# Side-chain swaps in a nanobody against a DUF1569 protein

The target was a DUF1569 domain-containing protein from Pseudomonadota.

Target sequence: MADTPKVQSLDDVLRWLDRLENATQVHSLNAWAISATLAHMAQSVDMSMDGFPQPKSVLFQSTLGSAAFAVFRLRGRMSHGLTEPIPGAPALPQTTNWKPGVAQLRTAVQRFQRHTGTLQPHFAYGALSHADYALAHTLHIANHQDDITVA

Starting nanobody, numbered sequentially along the chain: EVQLLESGGGLVQPGGSLRLSCAASGFRLNYDLDSWVRQAPGKGPEWVSGILVIIDKTYYADSVKGRFTISRDNSKNTLYLQMNSLRAEDTAVYYCARIDLEEDGFDYLKMYRGQGTLVTVSS

The predicted pose of the binder on its target:
């Protein structure tokens, strides 16, 4: 039984975040606290503009990374491990209060949507256009959405 | 169950050519990256080339680009690696592999592979 429609755009993500902000309870079904999951997603969005701290080699990005993104685009879903932090990223908060993480992710998504300058290469997929990055962020957030419940 | 069997290795002089084959059995998922991986003595595995069958796109490591050609014969369920202009640095055990990009596209060490075929490039 699906409790929440899976996001298909960054606008969907913002609508989903409205639901989380107004919810009585938000829980994570995996090993990370809900705050960690939300912050992790926000980090990924921000780093598309700011840069990833430990990128894979350019060779990896142009071969295995490019092939992986092509598969994710073709099938319309991403299936990364849900508790794998971004290599080299700052520590994630480990609390049950979801509202700061909601605010953080909302800010990151809105910043990305307004962004018109150069984007930084994805640590695994390499250089992506703004449209492809929007898709990547949407798929990444949709993948995490499966383990978040809202009451 | 997937079974992969490599063949075609041998001793060849620098500048020579070899064609490796990989016979496959078992079920194929459309999103697999059919690949060649090599491991030189005392070194870790190095991904060499792959073909993403569903969009018919090939990929090559920089070290082999222009010299190696990956291909597939779907009627025989066989993957090939044509290796030209071989160098001493190409000496390795070569494995064919299926890399599941859906499950863990960033860690190709979790791939299915055969027993390998030895290629030695020596004068």
């Amino acid at each position: 039984m699906a409790d929440t429609p899976k996001v298909q755009s960054l606008d969907d993500v913002l609508r989903w975040l409205d639901r989380l902000e107004n919810a009585t309870q938000v829980h994570s079904l995996n090993a990370w606290a809900i705050s960690a999951t939300l912050a992790h997603m926000a980090q990924s969005v921000d780093m598309s503009m700011d840069g990833f701290p430990q990128p894979k080699s350019v060779l990896f990005q142009s071969t295995l990374g490019s092939a992986a993104f092509a598969v994710f685009r073709l099938r319309g879903r991403m299936s990364h491990g849900l508790t794998e932090p971004i290599p080299g990223a700052p520590a994630l908060p480990q609390t049950t209060n979801w509202k700061p993480g909601v605010a953080q992710l909302r800010t990151a998504v809105q910043r990305f949507q307004r962004h018109t300058g150069t984007l930084q290469p994805h640590f695994a997929y390499g250089a992506l256009s703004h449209a492809d990055y929007a898709l990547a962020h949407t798929l990444h957030i949709a993948n995490h959405q499966d383990d978040i419940t809202v009451a | 169950e997937v079974q992969l069997l490599e063949s075609g290795g041998g001793l060849v002089q620098p500048g020579g050519s070899l064609r490796l084959s990989c016979a496959a059995s078992g079920f194929r998922l459309n999103y697999d990256l059919d690949s060649w991986v090599r491991q030189a003595p005392g070194k870790g595995p190095e991904w060499v080339s792959g073909i993403l069958v569903i969009i018919d796109k090939t990929y090559y490591a920089d070290s082999v680009k222009g010299r190696f050609t990956i291909s597939r014969d779907n009627s025989k369920n066989t993957l090939y690696l044509q290796m030209n202009s071989l160098r001493a640095e190409d000496t390795a055990v070569y494995y064919c592999a299926r890399i599941d990009l859906e499950e863990d596209g960033f860690d190709y060490l979790k791939m299915y592979r055969g027993q390998g075929t030895l290629v030695t490039v020596s004068s």

All structures and binding effects described here came from computation, not from experiment.

1. The first trial swapped N to K at position 30, E to G at 102 and Y to K at 108 of the nanobody. Predicted affinity fell. In the starting design, E102 in the binder's CDR3 loop formed a salt bridge with target R75 and a backbone hydrogen bond to S79, while Y108 rested against target L64. Binder N30 had no steady partner. The variant could not be placed reliably, so the loss of these contacts was only a possible explanation.

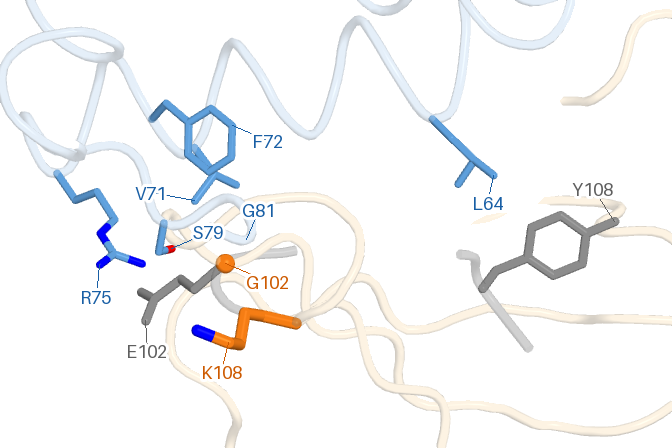
E to G at 102 and Y to K at 108 are overlaid on the earlier pose, with old side chains gray, new ones orange and target residues, including L64, R75 and S79, blue. In every panel, a dashed line is a polar contact in that particular model; the description keeps to bonds found in a majority of the models.

2. The starting design next received I to L at position 55, Y to F at 59, L to D at 101 and E to Q at 102. The modelled interaction became much weaker, and its geometry was uncertain. Binder L101 had lain against target A67, A68 and V71, a nonpolar helical patch where burying a carboxylate would probably be costly. The other swaps were milder, although they removed the charge facing target R75 and a hydroxyl from the ring on T63 and A67.

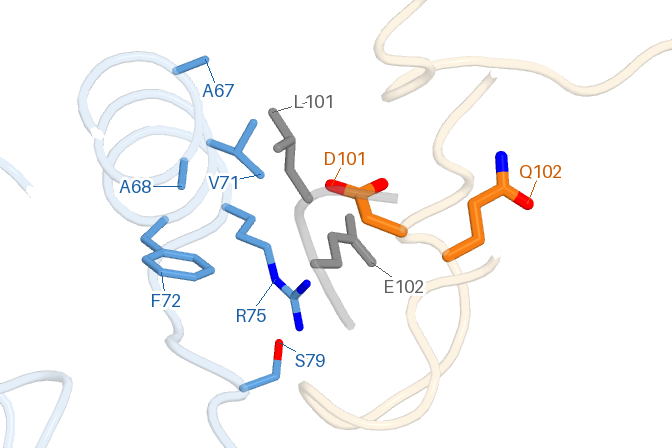
L to D at 101 and E to Q at 102 are overlaid on the earlier pose near target A67, A68, V71 and R75.

3. Swapping L to R at position 52, E to A at 102 and F to N at 106 had a strongly negative predicted effect. Binder L52, in CDR2, had touched target V71, and F106 had sat among target F60, H80, A124 and Y125. No dependable pose emerged, but placing polar groups at two hydrophobic contacts while removing the salt bridge may have cost too much at once.

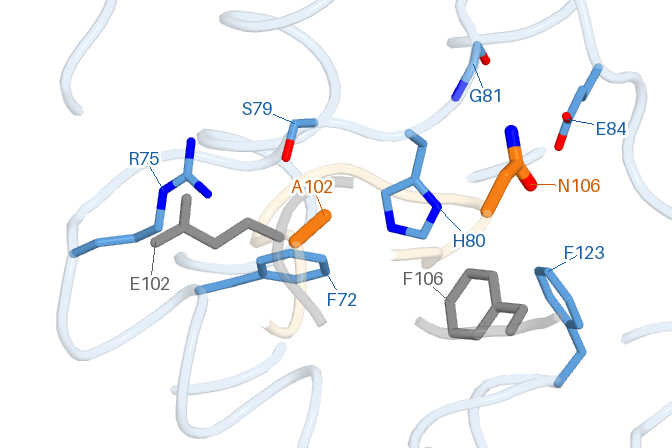
F to N at 106 and E to A at 102 are overlaid on the earlier pose near target R75, H80 and F123.

4. A variant with L to S at position 52, I to Q at 54, Y to F at 59 and F to D at 106 scored below the starting design. Binder L52 and I54 had covered target V71 and L74, about one helical turn apart. Serine and glutamine would probably cover this greasy surface less well, although four simultaneous swaps and an unresolved pose left the cause open.

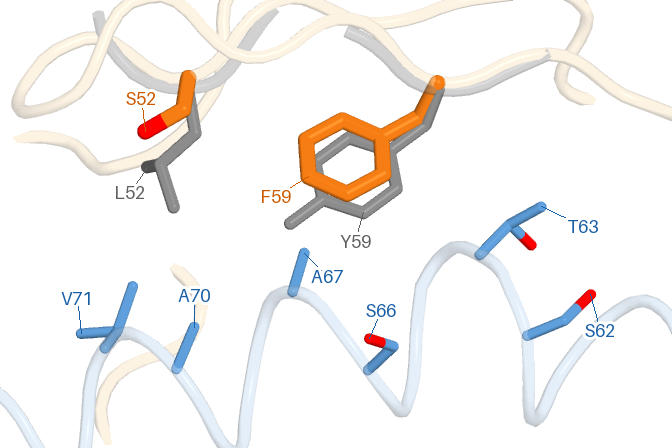
Y to F at 59 and L to S at 52 are overlaid on the earlier pose near target T63, A67 and V71.

5. This trial combined L to S at position 29, I to V at 54, E to K at 102 and F to G at 106. By the model, the variant was less likely to bind. Lysine put a positive charge where glutamate had paired with target R75, suggesting repulsion, and glycine removed the ring that had met target F60 and H80. The predicted complex was too uncertain to confirm either explanation.

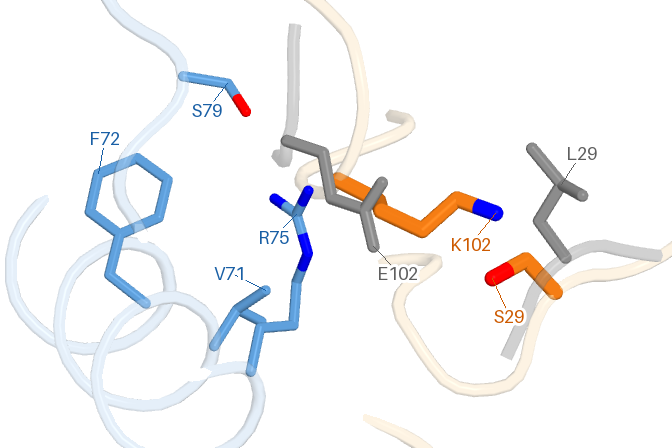
E to K at 102 and L to S at 29 are shown with target V71, F72, R75 and S79.

6. With D to M at position 34, I to V at 54, E to G at 102 and Y to K at 108, predicted affinity fell sharply. The last two swaps repeated those of trial 1, again removing the side chains that had met target R75 and L64. Binder D34 had made no steady target contact, and without a trustworthy pose the larger drop went unexplained.

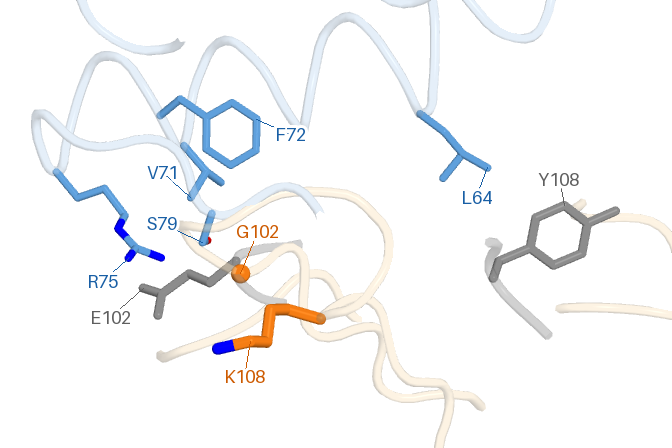
E to G at 102 and Y to K at 108 are overlaid on the earlier pose beside target L64, R75 and S79.

7. Three CDR3 swaps followed: E to G at position 102, E to N at 103 and F to G at 106. The modelled interaction weakened. Binder E103 had only grazed target S79, but the glycines stripped away a salt bridge and aromatic packing. They may also have loosened the loop, though the model settled on no clear arrangement.

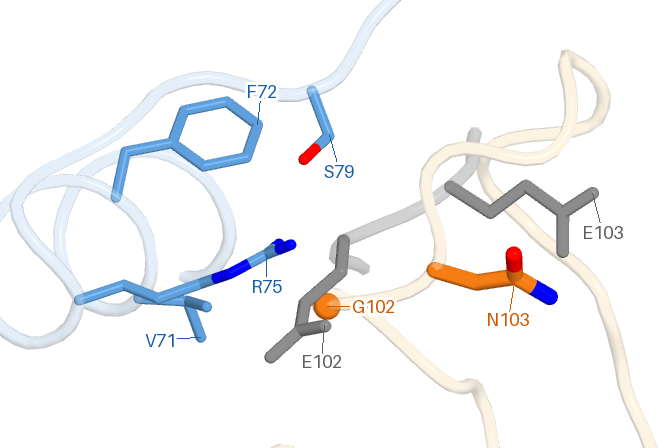
E to G at 102 and E to N at 103 appear with target F72, R75 and S79.

8. The predicted effect of Y to D at position 31, L to Y at 52 and I to M at 99 was strongly negative. Binder Y31, in CDR1, had spread across target V71, L74 and R75, while I99 had only brushed target L64. Aspartate probably could not replace the broad ring, and tyrosine at 52 may have crowded the helix. No reliable pose was available to check this.

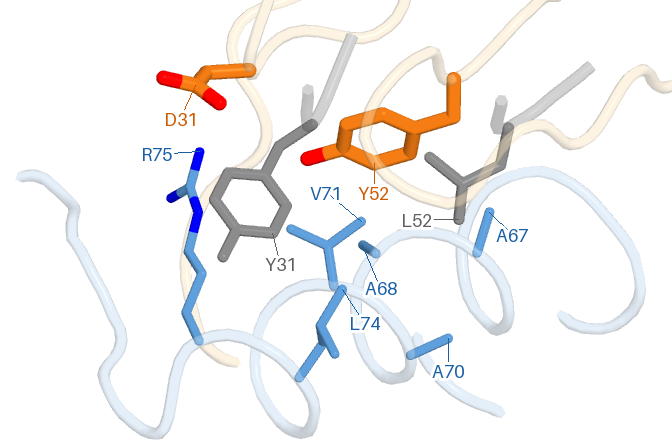
Y to D at 31 and L to Y at 52 appear with target V71, L74 and R75.

9. The starting design was given E to Q at position 103, D to V at 104 and F to K at 106. Predicted affinity rose. Binder D104 had lacked a steady partner, whereas V104 packed against target F60 and L64. K106 gave up the aromatic contacts and only skimmed target G81 and E84, while Q103 made no steady contact. Binder E102 lost its packing against target R75 but kept the salt bridge. The valine's hydrophobic contact plausibly outweighed these losses, and all three swaps were carried forward as the best design so far.

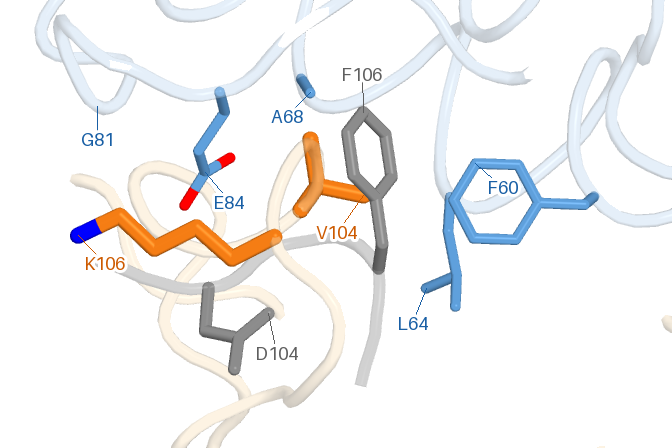
F to K at 106 and D to V at 104 appear near target F60, L64, G81 and E84, with the old binder overlaid on the new pose.

10. Adding Y to R at position 59, L to R at 101, V to Y at 104 and G to A at 105 gave a variant that scored far below the best design so far. Binder Y59 had lain on target T63 and A67, and L101 on the same helix. Two arginines probably suited that uncharged surface poorly, and tyrosine may have been too large for the valine's site. The variant's placement remained uncertain.

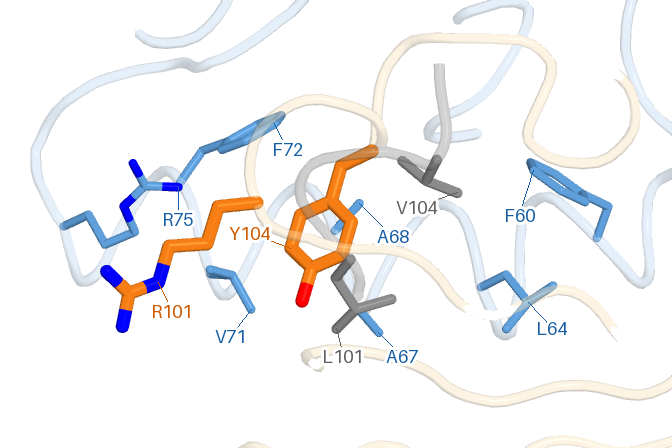
V to Y at 104 and L to R at 101 are shown with target F60, L64, A68 and V71.

11. The next swaps were I to V at position 54, E to N at 102, G to A at 105 and D to P at 107. The modelled interaction grew stronger. Binder V54 still reached target L74. N102 replaced the salt bridge with a hydrogen bond to target R75 and added a backbone hydrogen bond to H80, so a negative charge was not essential there. The new methyl group of A105 met target F123, and P107, hardly touching the target, may have stiffened the loop. Elsewhere, binder L33 and L52 gained packing on target L64 and A67, respectively, and K106 gained a backbone hydrogen bond to target K56. All four swaps were kept, with their individual shares unknown.

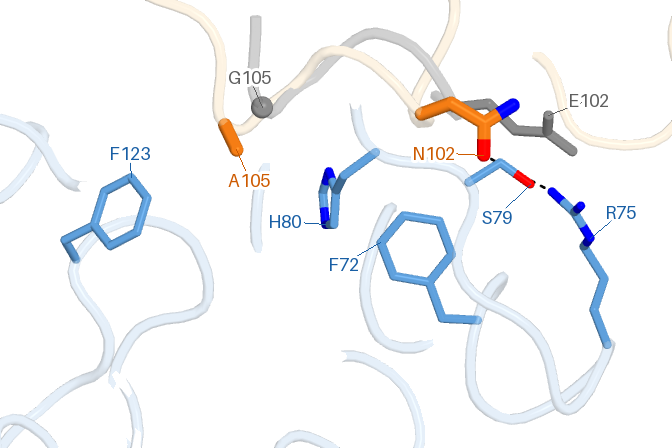
E to N at 102 and G to A at 105 are shown with target R75, S79, H80 and F123.

12. After L to F at position 52, N to Q at 102 and V to E at 104, the model judged binding much less likely than for the trial 11 design. Binder V104 had nestled among target F60, L64 and A68, which offered no partner for a carboxylate. The larger side chains at 52 and 102 may also have fitted badly, but no convincing complex was obtained.

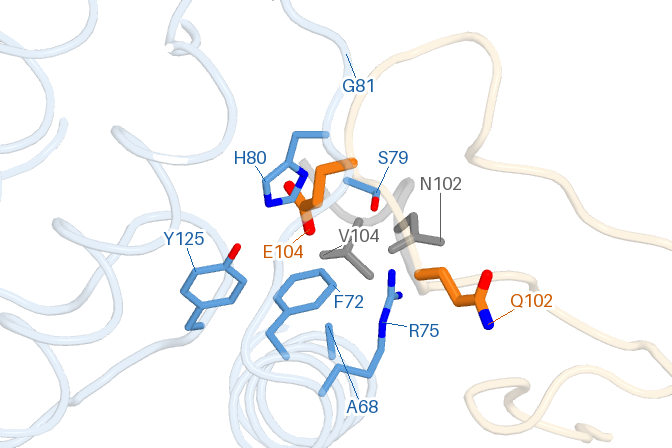
V to E at 104 and N to Q at 102 are overlaid on the earlier pose near target A68, R75, S79 and H80.

13. This trial swapped L to I at position 101, K to R at 106 and L to M at 109. Predicted affinity fell steeply. Binder I101 kept target A67 and A68 and added V71, while M109 contacted target L64 in place of F60. R106 lost the backbone hydrogen bond to target K56 and only grazed E84. That loss may have mattered, but the contacts did not account for so large a drop from such conservative swaps.

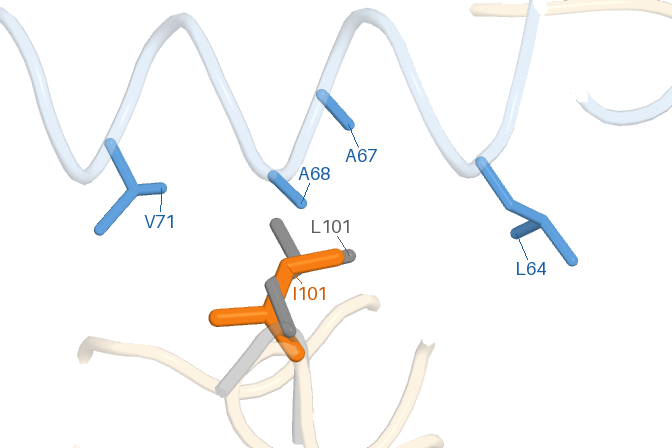
L to I at 101 appears with target L64, A67, A68 and V71.

14. Combining L to A at position 52, L to Y at 101 and L to N at 109 greatly weakened the modelled interaction. All three leucines had covered nonpolar target residues: A67 and V71, A67 and A68, and F60, respectively. Shrinking one, enlarging another and making the third polar probably spoiled the fit, although the resulting pose was too doubtful to interpret.

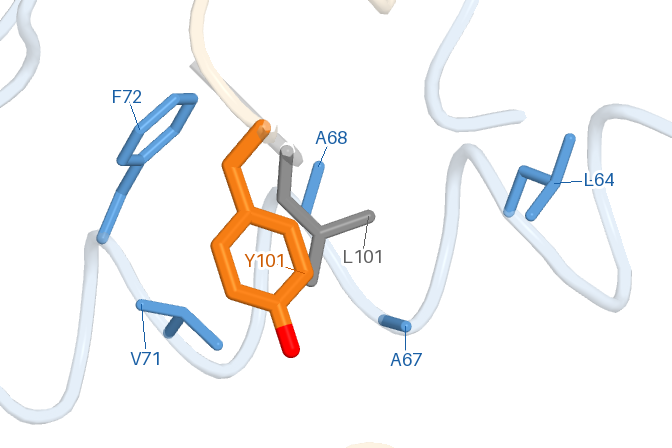
L to Y at 101 appears with target A67, A68, V71 and F72.

15. V to P at position 54, A to E at 105 and L to I at 109 together had a large negative predicted effect. Binder E105 kept target F123, reached H80 and hydrogen-bonded to Y125. I109 stayed on target F60, and Y59 gained target S66. However, P54 no longer held target L74. That loss, proline's constraint on the CDR2 backbone or partial burial of the glutamate could have outweighed the added contacts.

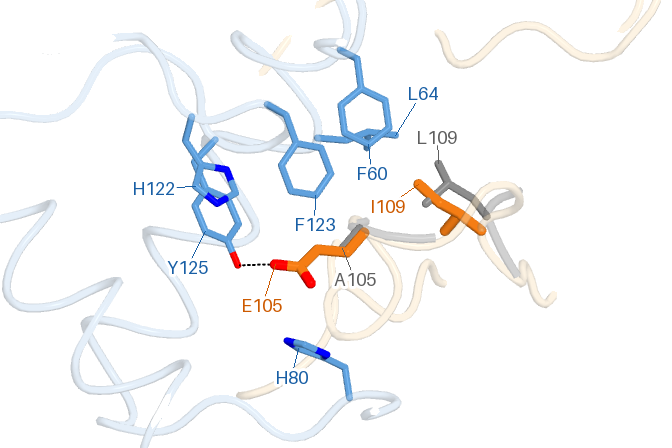
A to E at 105 and L to I at 109 are shown with target F60, H80, F123 and Y125.

16. A variant with L to N at position 29, N to I at 30 and Q to D at 103 scored above the best design so far. None of these positions made steady target contact before or after, and binder L33 lost its packing against target L64. The contacts therefore did not explain the gain, which might have reflected loop shape or overall charge. All three swaps were carried forward.

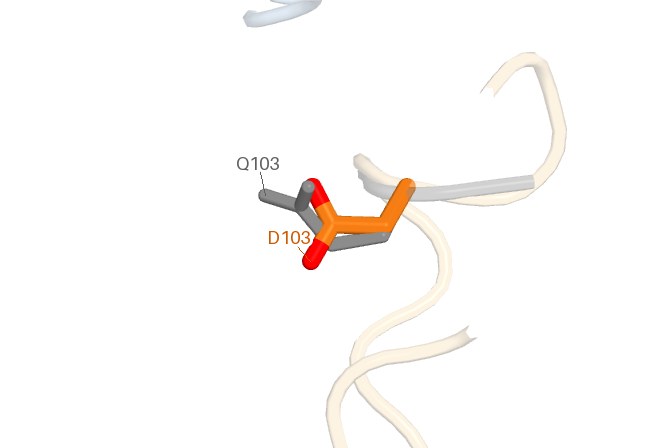
Q to D at 103 is shown with no target residue near enough to draw.

17. That design then received L to M at position 33, Y to L at 59, N to S at 102 and A to Y at 105. Predicted affinity fell. Binder Y105 reached beyond target F123 to H40, H80, E84, I86 and H140, hydrogen-bonding to the last. M33 met target L64, while S102 and D103 bonded to the target backbone at H80 and G81. However, binder V104 left target F60, L64 and A68 for A124, and the leucine at 59 lost target A67. The new contacts may have drawn CDR3 away from a more valuable hydrophobic patch.

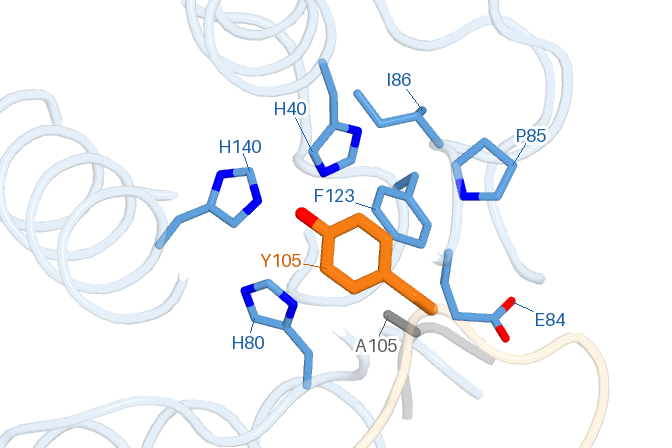
A to Y at 105 is shown among target H40, H80, E84, I86, F123 and H140.

18. Swapping Y to K at position 31, V to F at 54 and L to W at 101 made the nanobody much less likely to bind, by the model. Binder Y31 had leaned on target V71 and R75, where lysine could be repelled by the arginine. The two large rings may have overfilled the space against target L74, A67 and A68. With no credible pose, both explanations remained tentative.

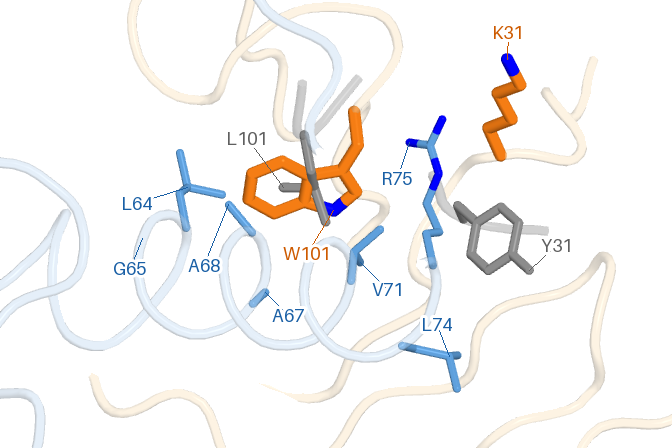
L to W at 101 and Y to K at 31 appear with target A67, A68, V71 and R75.

The best design overall came from trial 16 and included the swaps retained from trials 9 and 11. It scored far above the starting design, and its interface was predicted with moderate confidence.

Final sequence: EVQLLESGGGLVQPGGSLRLSCAASGFRNIYDLDSWVRQAPGKGPEWVSGILVVIDKTYYADSVKGRFTISRDNSKNTLYLQMNSLRAEDTAVYYCARIDLNDVAKPYLKMYRGQGTLVTVSS

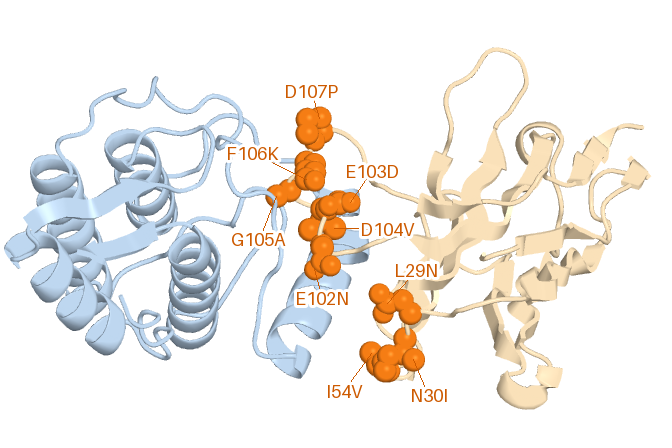
The whole final complex is shown with the target pale blue, the binder pale orange and the side chains that differ from the start as orange spheres.

The predictions favored a binder that covered the target's largely nonpolar helical surface from F60 to R75. Aromatic binder residues Y31, W47 and Y59 carried this interface together with aliphatic L52, V54, L101 and V104, although W47 was never varied. Beside the target's loops, the preferred combination was a small polar N102 on target S79, a compact A105 on target F123, and K106, which packed against target E84 and made a backbone hydrogen bond to K56. Neither the original salt bridge nor the ring at 106 was indispensable.

The predictions disfavored variants that placed a charge at binder positions 31, 52, 59, 101 or 108, returned one to 104, or put large rings at 52, 54, 101 or 104. Every variant that replaced L101 scored far below its parent, even with isoleucine. Because swaps always came in groups, these were patterns rather than isolated effects. Overall, the model favored preserving close hydrophobic packing on the target's helical surface over trading it for additional contacts with the neighboring loops.